# Mutating a minibinder against a clostridial RNA methyltransferase

The target is an RNA methyltransferase from Clostridia, possibly just one domain of it.

Target sequence: MAGEALKARAANALLLDESEQQRFKHFLDSGLPVFLMPGQVLSKVSSVKTPQGILAVCPVPPPIPIKRVGSRVVALNGVQDPGNVGTILRTVDAAGFAALILDGKTADPYGPKALRATMGAIFRVPVLAVPRLEDALKSLDGYDILAGDLDGTDFYARPHTQKPVCLLIGSEGSGLEESVKKCATQRVRLPMMGPSESLNAGVAAAVMMYEFLRRDLAYCPATKG

Starting binder: GEMRTYRLRIRIPPSMTPEEKLAVIIRAVMAFLERLKNGEAEDPPYPPSDDDGDYITVVIIIF

Predicted complex (target, then binder):
């Protein structure tokens, strides 16, 4: 059912099996173009036992040039769990980050598990897929490029700055590749009070992104809060 | 419930009107559904090997 709300907002068109027209007549009044398929075409290609006979057509945001990715971005290096990719992308949207950059070793954000985890954010957030992250990072002139490192400085002790930022998030098991880590301008650490040495990649990304939002609210007290 | 998702890359020449773009997209989706019904459809490679400005990416979600 979460996909129903997504269809209403992200979709440019709907296709319905003709036999389902009565059940879903509210989509006919939605203002979206609706196309009726003869027979049970959609039901036959569905993977579920009781298909709804609905297909949503959802264009994704076009890629933007690397020079225009905005002042706050996240870059994924080998994040292989589709759930983590989707959660990170959802958090990019929620925290007001401008884009997500990902390399060829990162899980497909448009696969079903990742897509469900984004809760519609995939259709709002520009995603820039690159073959090698290092090349994209070289184009981010003037950015603070932050890499997590057990020996890094306390992330919360970073001074507030107006510089654009790129957060590097690495593989769940092996972290950042050395060549990607060498592109970082700063090495940072999230303090850990318990015995664990690391957090889940999605959780770490979310904590870091929301600290930027928290600082904006603290340094701009005119906003309601 | 499970949903199925597929990605299509659809060639949209520049200067098409919104109505023309929609018609091209729907035709491509219907052709894809025919291939899928016959067991012949595959998603395009990920990540894309080439970023051609004449192509758009469309996610289709089947419920």

All structures and binding changes here are computed predictions, not experimental observations.

## 1. Ile62Phe + Phe63Ala

At the end of the binder's second strand, Ile62 rests against target Val45, Ser46 and Leu55. Phe63 contacts target Gln52 and Ile54 and hydrogen-bonds, backbone to backbone, with residues 52 to 54. Is this variant predicted to bind less well than its parent, the starting design?

Result: Yes, far less well.

No reliable bound structure emerges. Phenylalanine may crowd position 62, while alanine removes the terminal ring. Either could be responsible.

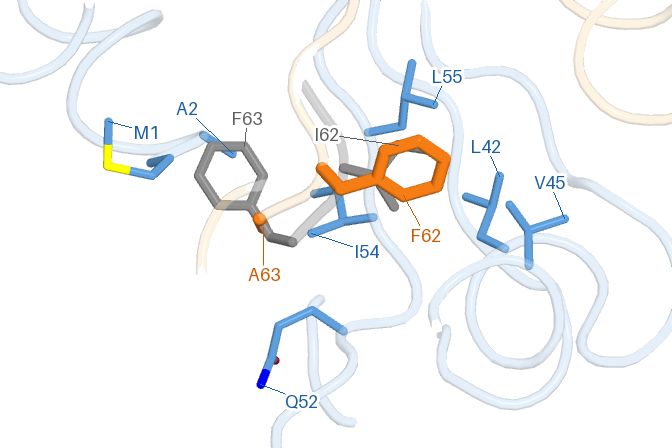
Ile62Phe + Phe63Ala near target Val45, Gln52, Ile54 and Leu55, with old side chains gray, new ones orange and target residues blue. Throughout, dashed lines are the polar contacts of just the one model drawn; only those that persist from model to model count as bonds in the text.

## 2. Arg4Tyr + Val59Lys

Arg4, in the binder's first strand, touches target Ser47. Val59, in the second, pairs with the backbone of target Cys58 and meets Tyr110 and Phe123. What is the predicted verdict on Arg4Tyr + Val59Lys?

Result: Severely detrimental.

The model cannot place the binder with confidence. Burying a charged lysine among aromatic rings is the likelier problem.

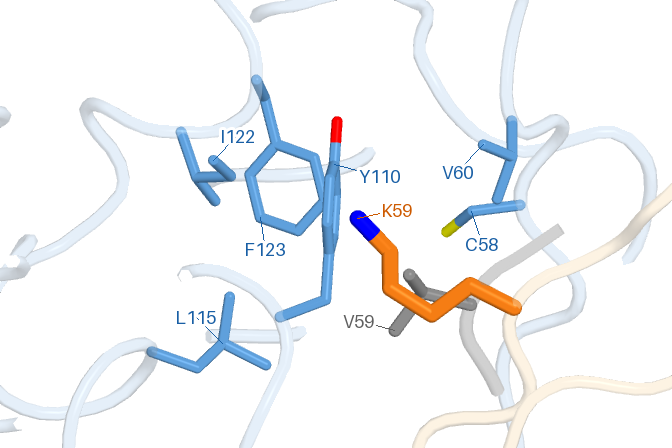
Val59Lys beside target Cys58, Tyr110 and Phe123.

## 3. Leu33Ser

Leu33, on the binder's helix, nestles among target Val41, Leu42 and Leu55. Would dropping Leu33Ser mean missing a better binder?

Result: No, drop it; predicted binding declines sharply.

This single mutation leaves no dependable complex. Small, polar serine probably cannot fill the greasy space that leucine occupies.

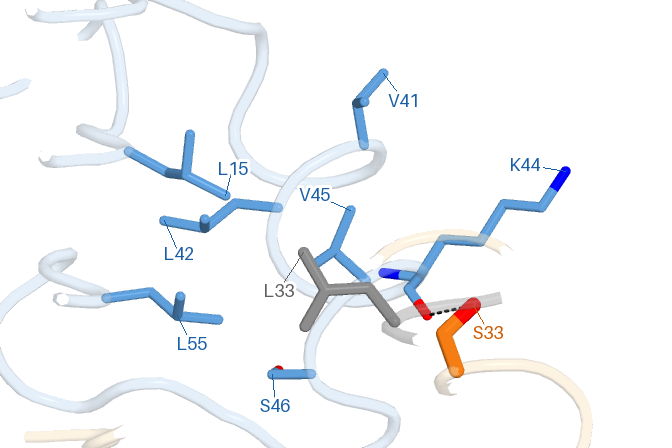
Leu33Ser with target Val41, Leu42 and Leu55.

## 4. Met3Lys + Thr57Asn

Binder Met3, in the opening loop, lies against target Leu115 and Arg116. Thr57, in the second strand, touches target Val60 and bonds to its backbone. Does Met3Lys + Thr57Asn improve predicted binding?

Result: No, it's roughly neutral, and the parent stays.

Lys3 only grazes target Ser47, while Asn57 preserves the backbone bond. That bond needs no particular side chain, which may explain the tolerance.

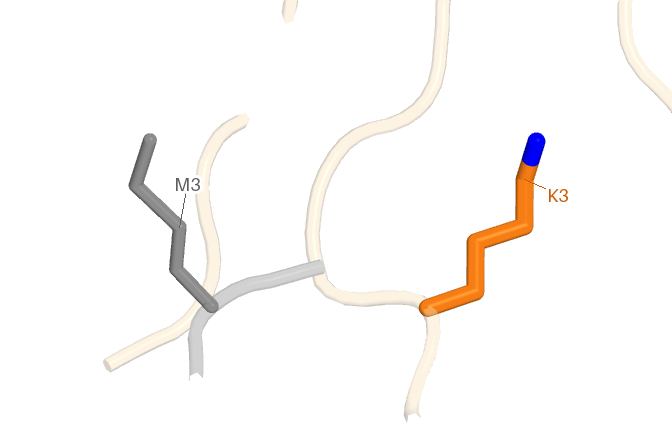
Met3Lys, with the old binder overlaid on the new pose and no target residue close enough to draw.

## 5. Arg4Tyr + Arg7Asn

In the binder's first strand, Arg4 touches target Ser47, while Arg7 forms a salt bridge with target Asp108 and leans on Tyr110. Arg4Tyr + Arg7Asn: keep or toss?

Result: Either; predicted binding is about the same, so the parent stands.

Tyr4 contacts target Ser47 and Val48 and hydrogen-bonds to the Lys49 backbone. Asn7 trades the salt bridge for a bond to the Tyr110 backbone. Tolerance of Tyr4 here points toward Val59Lys as the trouble in trial 2.

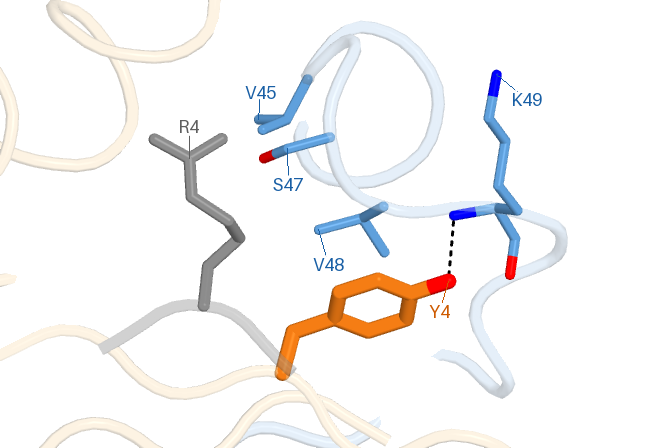
Arg4Tyr alongside target Ser47, Val48 and Lys49.

## 6. Glu2Asp

Glu2, in the binder's opening loop, only brushes target Ser47 and Val48. Is the Glu2Asp variant predicted to bind less well than the parent?

Result: No, it binds better in the model and becomes the parent.

Asp2 settles against target Val48 and hydrogen-bonds to the Lys49 backbone. Shortening the side chain by one carbon keeps the charge and may position it better for this loop.

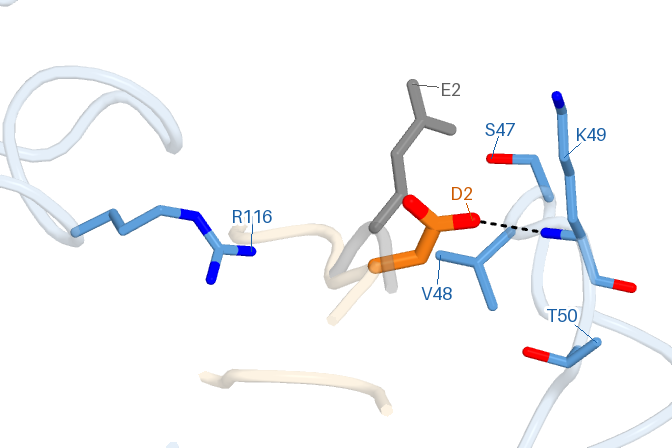
Glu2Asp near target Val48, Lys49 and Arg116.

## 7. Ile26Ala + Thr57Asn + Val59Ser

Ile26, on the binder's helix, contacts target Phe35. Binder Thr57 and Val59 pair with the backbone at target Val60 and Cys58, and Val59 also meets Tyr110. What is the predicted verdict on this trio?

Result: Strongly detrimental.

The binding arrangement becomes uncertain. Asn57 was tolerated in trial 4, so suspicion falls on the hydrophobic bulk lost at 26 and 59.

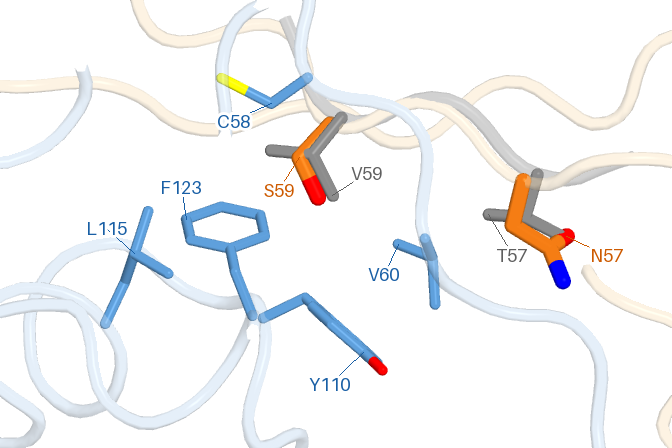
Thr57Asn and Val59Ser, with the variant overlaid on the earlier design's pose near target Cys58, Val60 and Tyr110.

## 8. Asp2Gln + Ile61Met + Phe63Thr

Binder Asp2 engages target Val48 and Lys49. Ile61, in the second strand, pairs with target Ala56 and touches Leu115, while Phe63 sits among target Met1, Ala2, Gln52 and Ile54. Would skipping this trio mean missing a better binder?

Result: No; predicted binding falls steeply.

The model finds no trustworthy fit. As in trial 1, the terminal ring is gone, but the other mutations could also contribute.

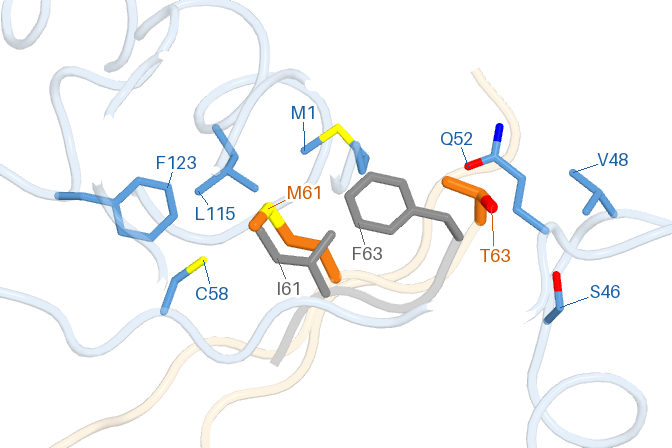
Ile61Met and Phe63Thr amid target Met1, Gln52, Cys58 and Leu115.

## 9. Ile26Val + Ile62Glu

In the parent, binder Ile26 touches target Phe35, and Ile62 touches target Leu55. Does Ile26Val + Ile62Glu improve predicted binding?

Result: No, it makes it worse.

Val26 keeps target Phe35 and adds Leu15. Glu62 hydrogen-bonds to target Ser46 and touches Val48 and Leu55, but binder Val29 and Leu33 both lose Leu55. A charge beside this hydrophobic patch may cost more than the hydrogen bond repays, though Val26 could share the blame.

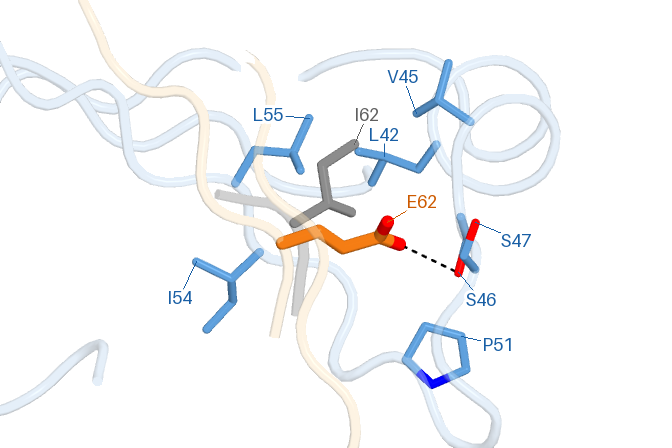
Ile62Glu near target Val45, Ser46 and Leu55.

## 10. Ile26Pro + Val29Phe + Val59Leu

On the binder's helix, Ile26 meets target Phe35 and Val29 meets Leu55. Strand residue Val59 contacts target Cys58 and Tyr110. Keep or toss these three mutations?

Result: Toss; predicted binding worsens greatly.

Phe29 adds target Leu15, and Leu59 adds Val60, Leu115 and Phe123. But Pro26 makes no lasting contact, and binder Leu22, Met30 and Leu33 lose target Pro33, Met37 and Leu42, respectively. Proline disrupts helical hydrogen bonding and may distort this face; the bulky Phe29 could also displace it.

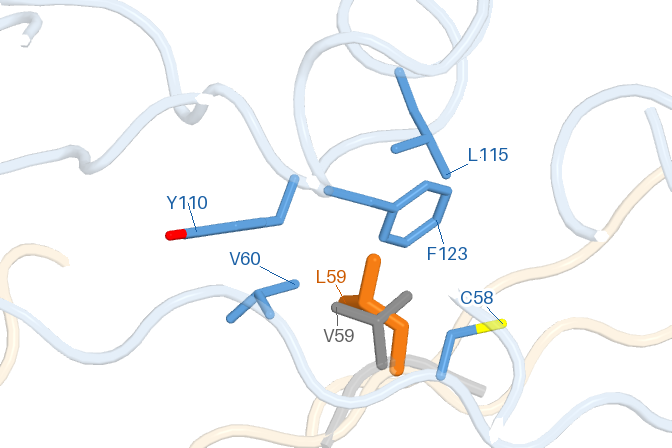
Val59Leu among target Val60, Tyr110, Leu115 and Phe123.

## 11. Arg4Glu + Gly53Pro + Val59Leu

Binder Arg4 now hydrogen-bonds to target Ser47, loop residue Gly53 has no regular partner, and Val59 contacts target Cys58 and Tyr110. Is this variant predicted to bind less well than the parent?

Result: No, it is predicted to bind better, and all three mutations carry forward.

Glu4 hydrogen-bonds to target Ser46 and Ser47 and lies against Val48. Leu59 retains its backbone pairing and extends to target Leu115 and Phe123, plausibly filling that hydrophobic space better. Pro53 stays off the interface but might stiffen its loop. No single mutation can claim the gain, though Leu59 now looks an unlikely culprit in trial 10.

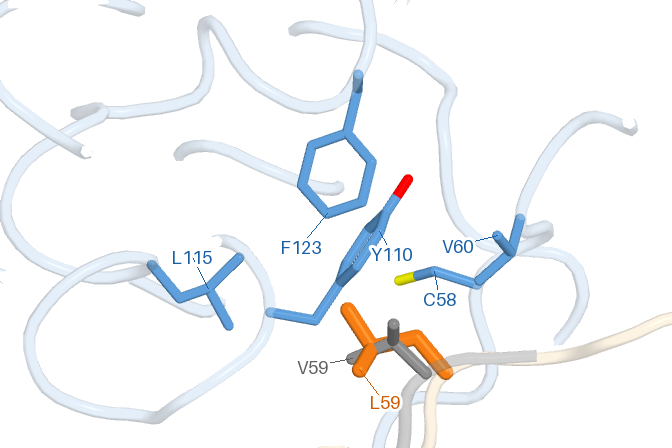
Val59Leu with target Cys58, Tyr110, Leu115 and Phe123.

## 12. Arg7Phe

Arg7, in the binder's first strand, forms a salt bridge with target Asp108. What is the predicted verdict on Arg7Phe?

Result: Neutral; the parent is unchanged.

Phe7 lies against target Val60 and Tyr110 instead. Hydrophobic contact seems to compensate for the lost charge pair.

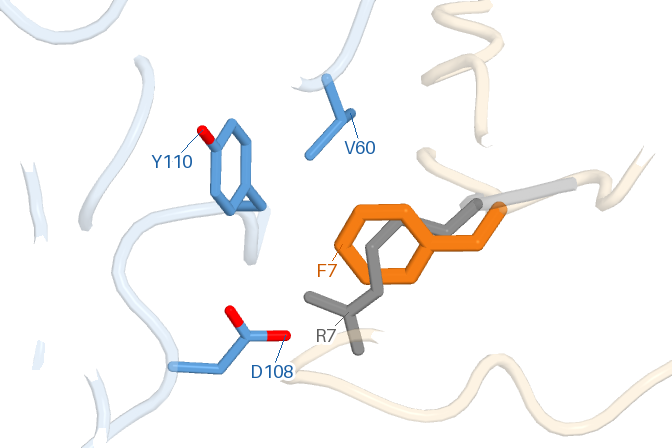
Arg7Phe near target Val60, Asp108 and Tyr110.

## 13. Met30Leu + Tyr46Leu

Met30, on the binder's helix, touches target Met37. Loop residue Tyr46 spreads across target Leu102, Pro109, Tyr110 and Ala129. Would dropping this pair mean missing a better binder?

Result: No, predicted binding is about the same.

Leu30 keeps target Met37, while Leu46 loses steady hold of the target. Despite its broad footprint, the tyrosine may contribute little.

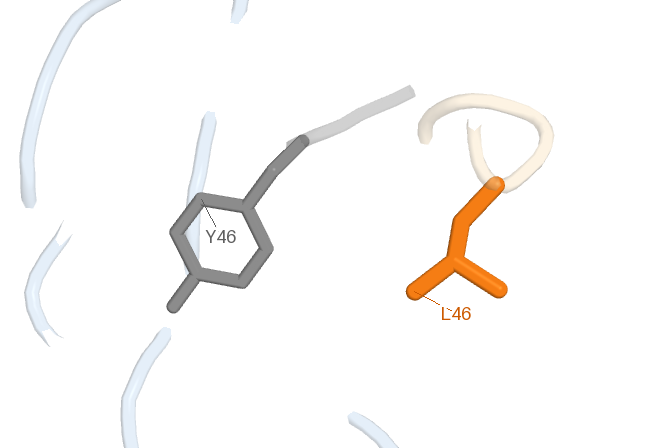
Tyr46Leu, with the old binder superimposed on the new pose and no target residue near enough to show.

## 14. Arg7Asn + Phe63Trp

Binder Arg7 pairs with target Asp108, and Phe63 sits among target Met1, Ala2, Gln52 and Ile54. Does Arg7Asn + Phe63Trp improve predicted binding?

Result: No, it makes it much worse.

Asn7 only skims target Val60 and Tyr110. Trp63 keeps the old contacts and backbone bonds and adds target Ala56, so the contacts don't readily explain the drop. Since Asn7 was tolerated in trial 5, albeit in a different background, the larger ring is the main suspect.

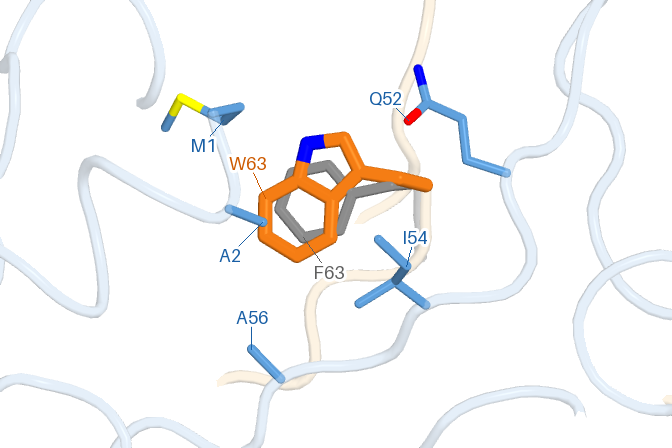
Phe63Trp among target Met1, Ala2, Gln52, Ile54 and Ala56.

## 15. Gly1Gln

The binder's first residue, Gly1, makes only glancing contact with target Val48 and Arg116. Gly1Gln: keep or toss?

Result: Either; predicted binding is essentially unaffected, and the parent stays.

Gln1 merely brushes target Val48 and Lys49. The chain end is probably too loosely held to matter.

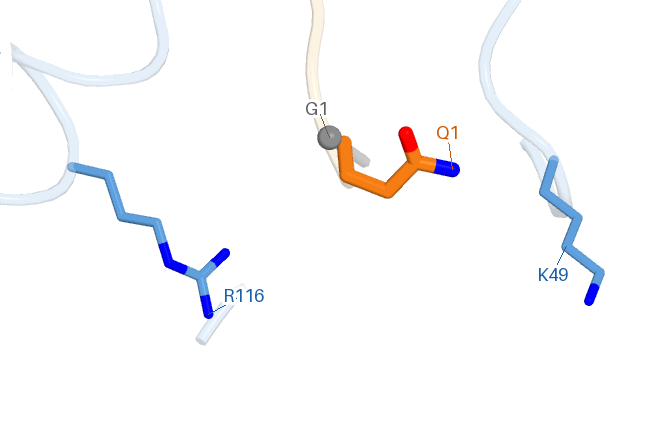
Gly1Gln near target Lys49 and Arg116.

## 16. Asp50Lys

Asp50, in a binder loop, has no persistent contact with the target. Is the Asp50Lys variant predicted to bind less well than the parent?

Result: No, about as well; the parent remains.

Lys50 finds no partner either, which is probably why reversing the charge matters so little.

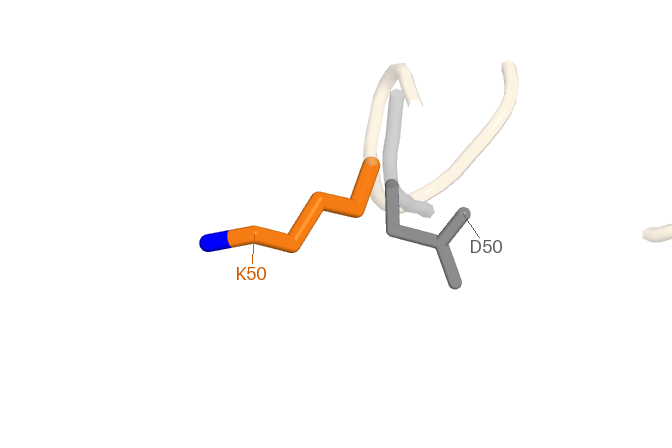
Asp50Lys, with no target residue close enough to appear.

## 17. Glu4Leu + Leu36Phe

Binder Glu4 hydrogen-bonds to target Ser46 and Ser47 and touches Val48. Leu36, on the helix, rests against target Val45. What is the predicted verdict on Glu4Leu + Leu36Phe?

Result: Detrimental.

Leu4 just grazes target Val48. Phe36 adds target Leu42, but binder Leu33 loses that residue and Met30 loses target Met37. Unlike arginine, tyrosine and glutamate, leucine offers this loop no side-chain hydrogen bonds. That loss, a helix nudged by Phe36, or both could explain the decline.

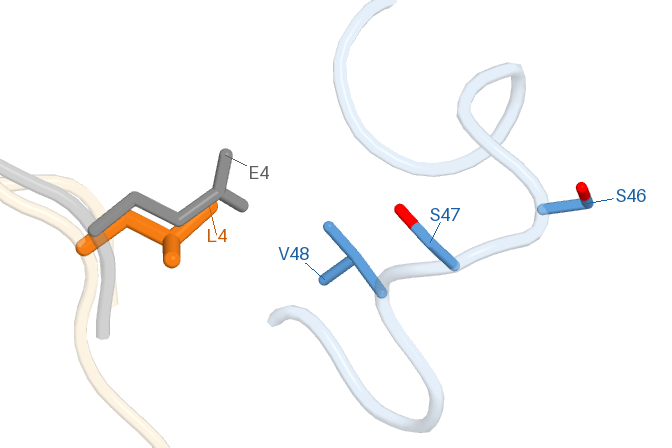
Glu4Leu beside target Ser46, Ser47 and Val48.

## 18. Arg7Phe + Val24Ala

Binder Arg7 forms its salt bridge with target Asp108, while helix residue Val24 has no regular target contact. Would dropping Arg7Phe + Val24Ala mean missing a better binder?

Result: Yes, keep it; predicted binding improves, and both mutations carry forward.

Phe7 again meets target Val60 and Tyr110, and binder Ile60 gains target Val57. Arg7Phe alone was neutral in this same parent, so Val24Ala appears to make the difference, alone or together with Phe7. Ala24 stays off the interface, so its effect is presumably indirect, perhaps through alanine's preference for helices.

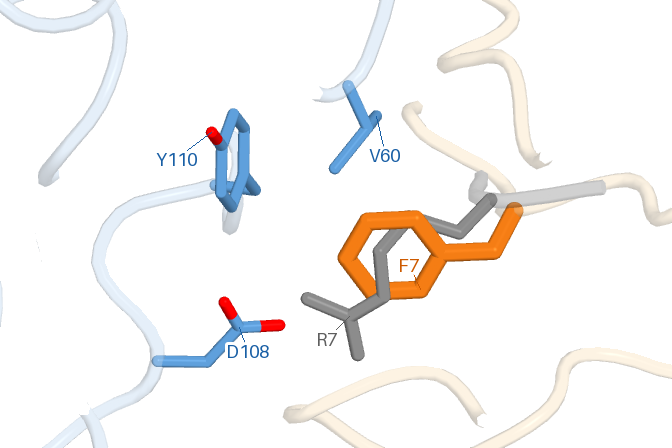
Arg7Phe with target Val60, Asp108 and Tyr110.

## What this target wants

The best design carries Glu2Asp + Arg4Glu + Arg7Phe + Val24Ala + Gly53Pro + Val59Leu. It has a confidently modelled interface and is predicted to bind far better than the starting design.

Final binder: GDMETYFLRIRIPPSMTPEEKLAAIIRAVMAFLERLKNGEAEDPPYPPSDDDPDYITVLIIIF

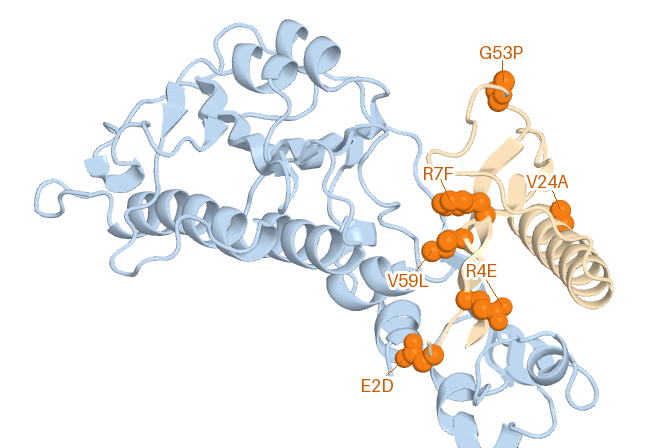
The whole final complex, with the target pale blue, the binder pale orange and side chains that differ from the start as orange spheres.

The predictions favor a binder strand, residues 57 to 63, paired backbone to backbone with the target from Val60 to Gln52. It works best with leucine at 59, facing target Tyr110 and Leu115, isoleucines at 61 and 62, and phenylalanine at 63. Variants with polar residues at 59 or 62, or any tested replacement at 63, fare worse, although each carries other mutations too.

They also favor an intact helix with an aliphatic face: Ile26 against target Phe35, Val29 against Leu55, and above all Leu33 against Leu42 and Leu55. Avoid serine at 33, and be wary of shrinking 26, putting proline there, or adding rings at 29 or 36.

Near the binder's N-terminus, the model prefers short, acidic Asp2, which ends up in a salt bridge with target Arg116, and a hydrogen-bonding side chain at 4 for the loop around target Ser47. Position 7 can trade its salt bridge for an aromatic contact, and positions 1, 3, 46 and 50 tolerate the changes tried. Extra contacts alone do not ensure better predicted binding, especially when the helix loses its own.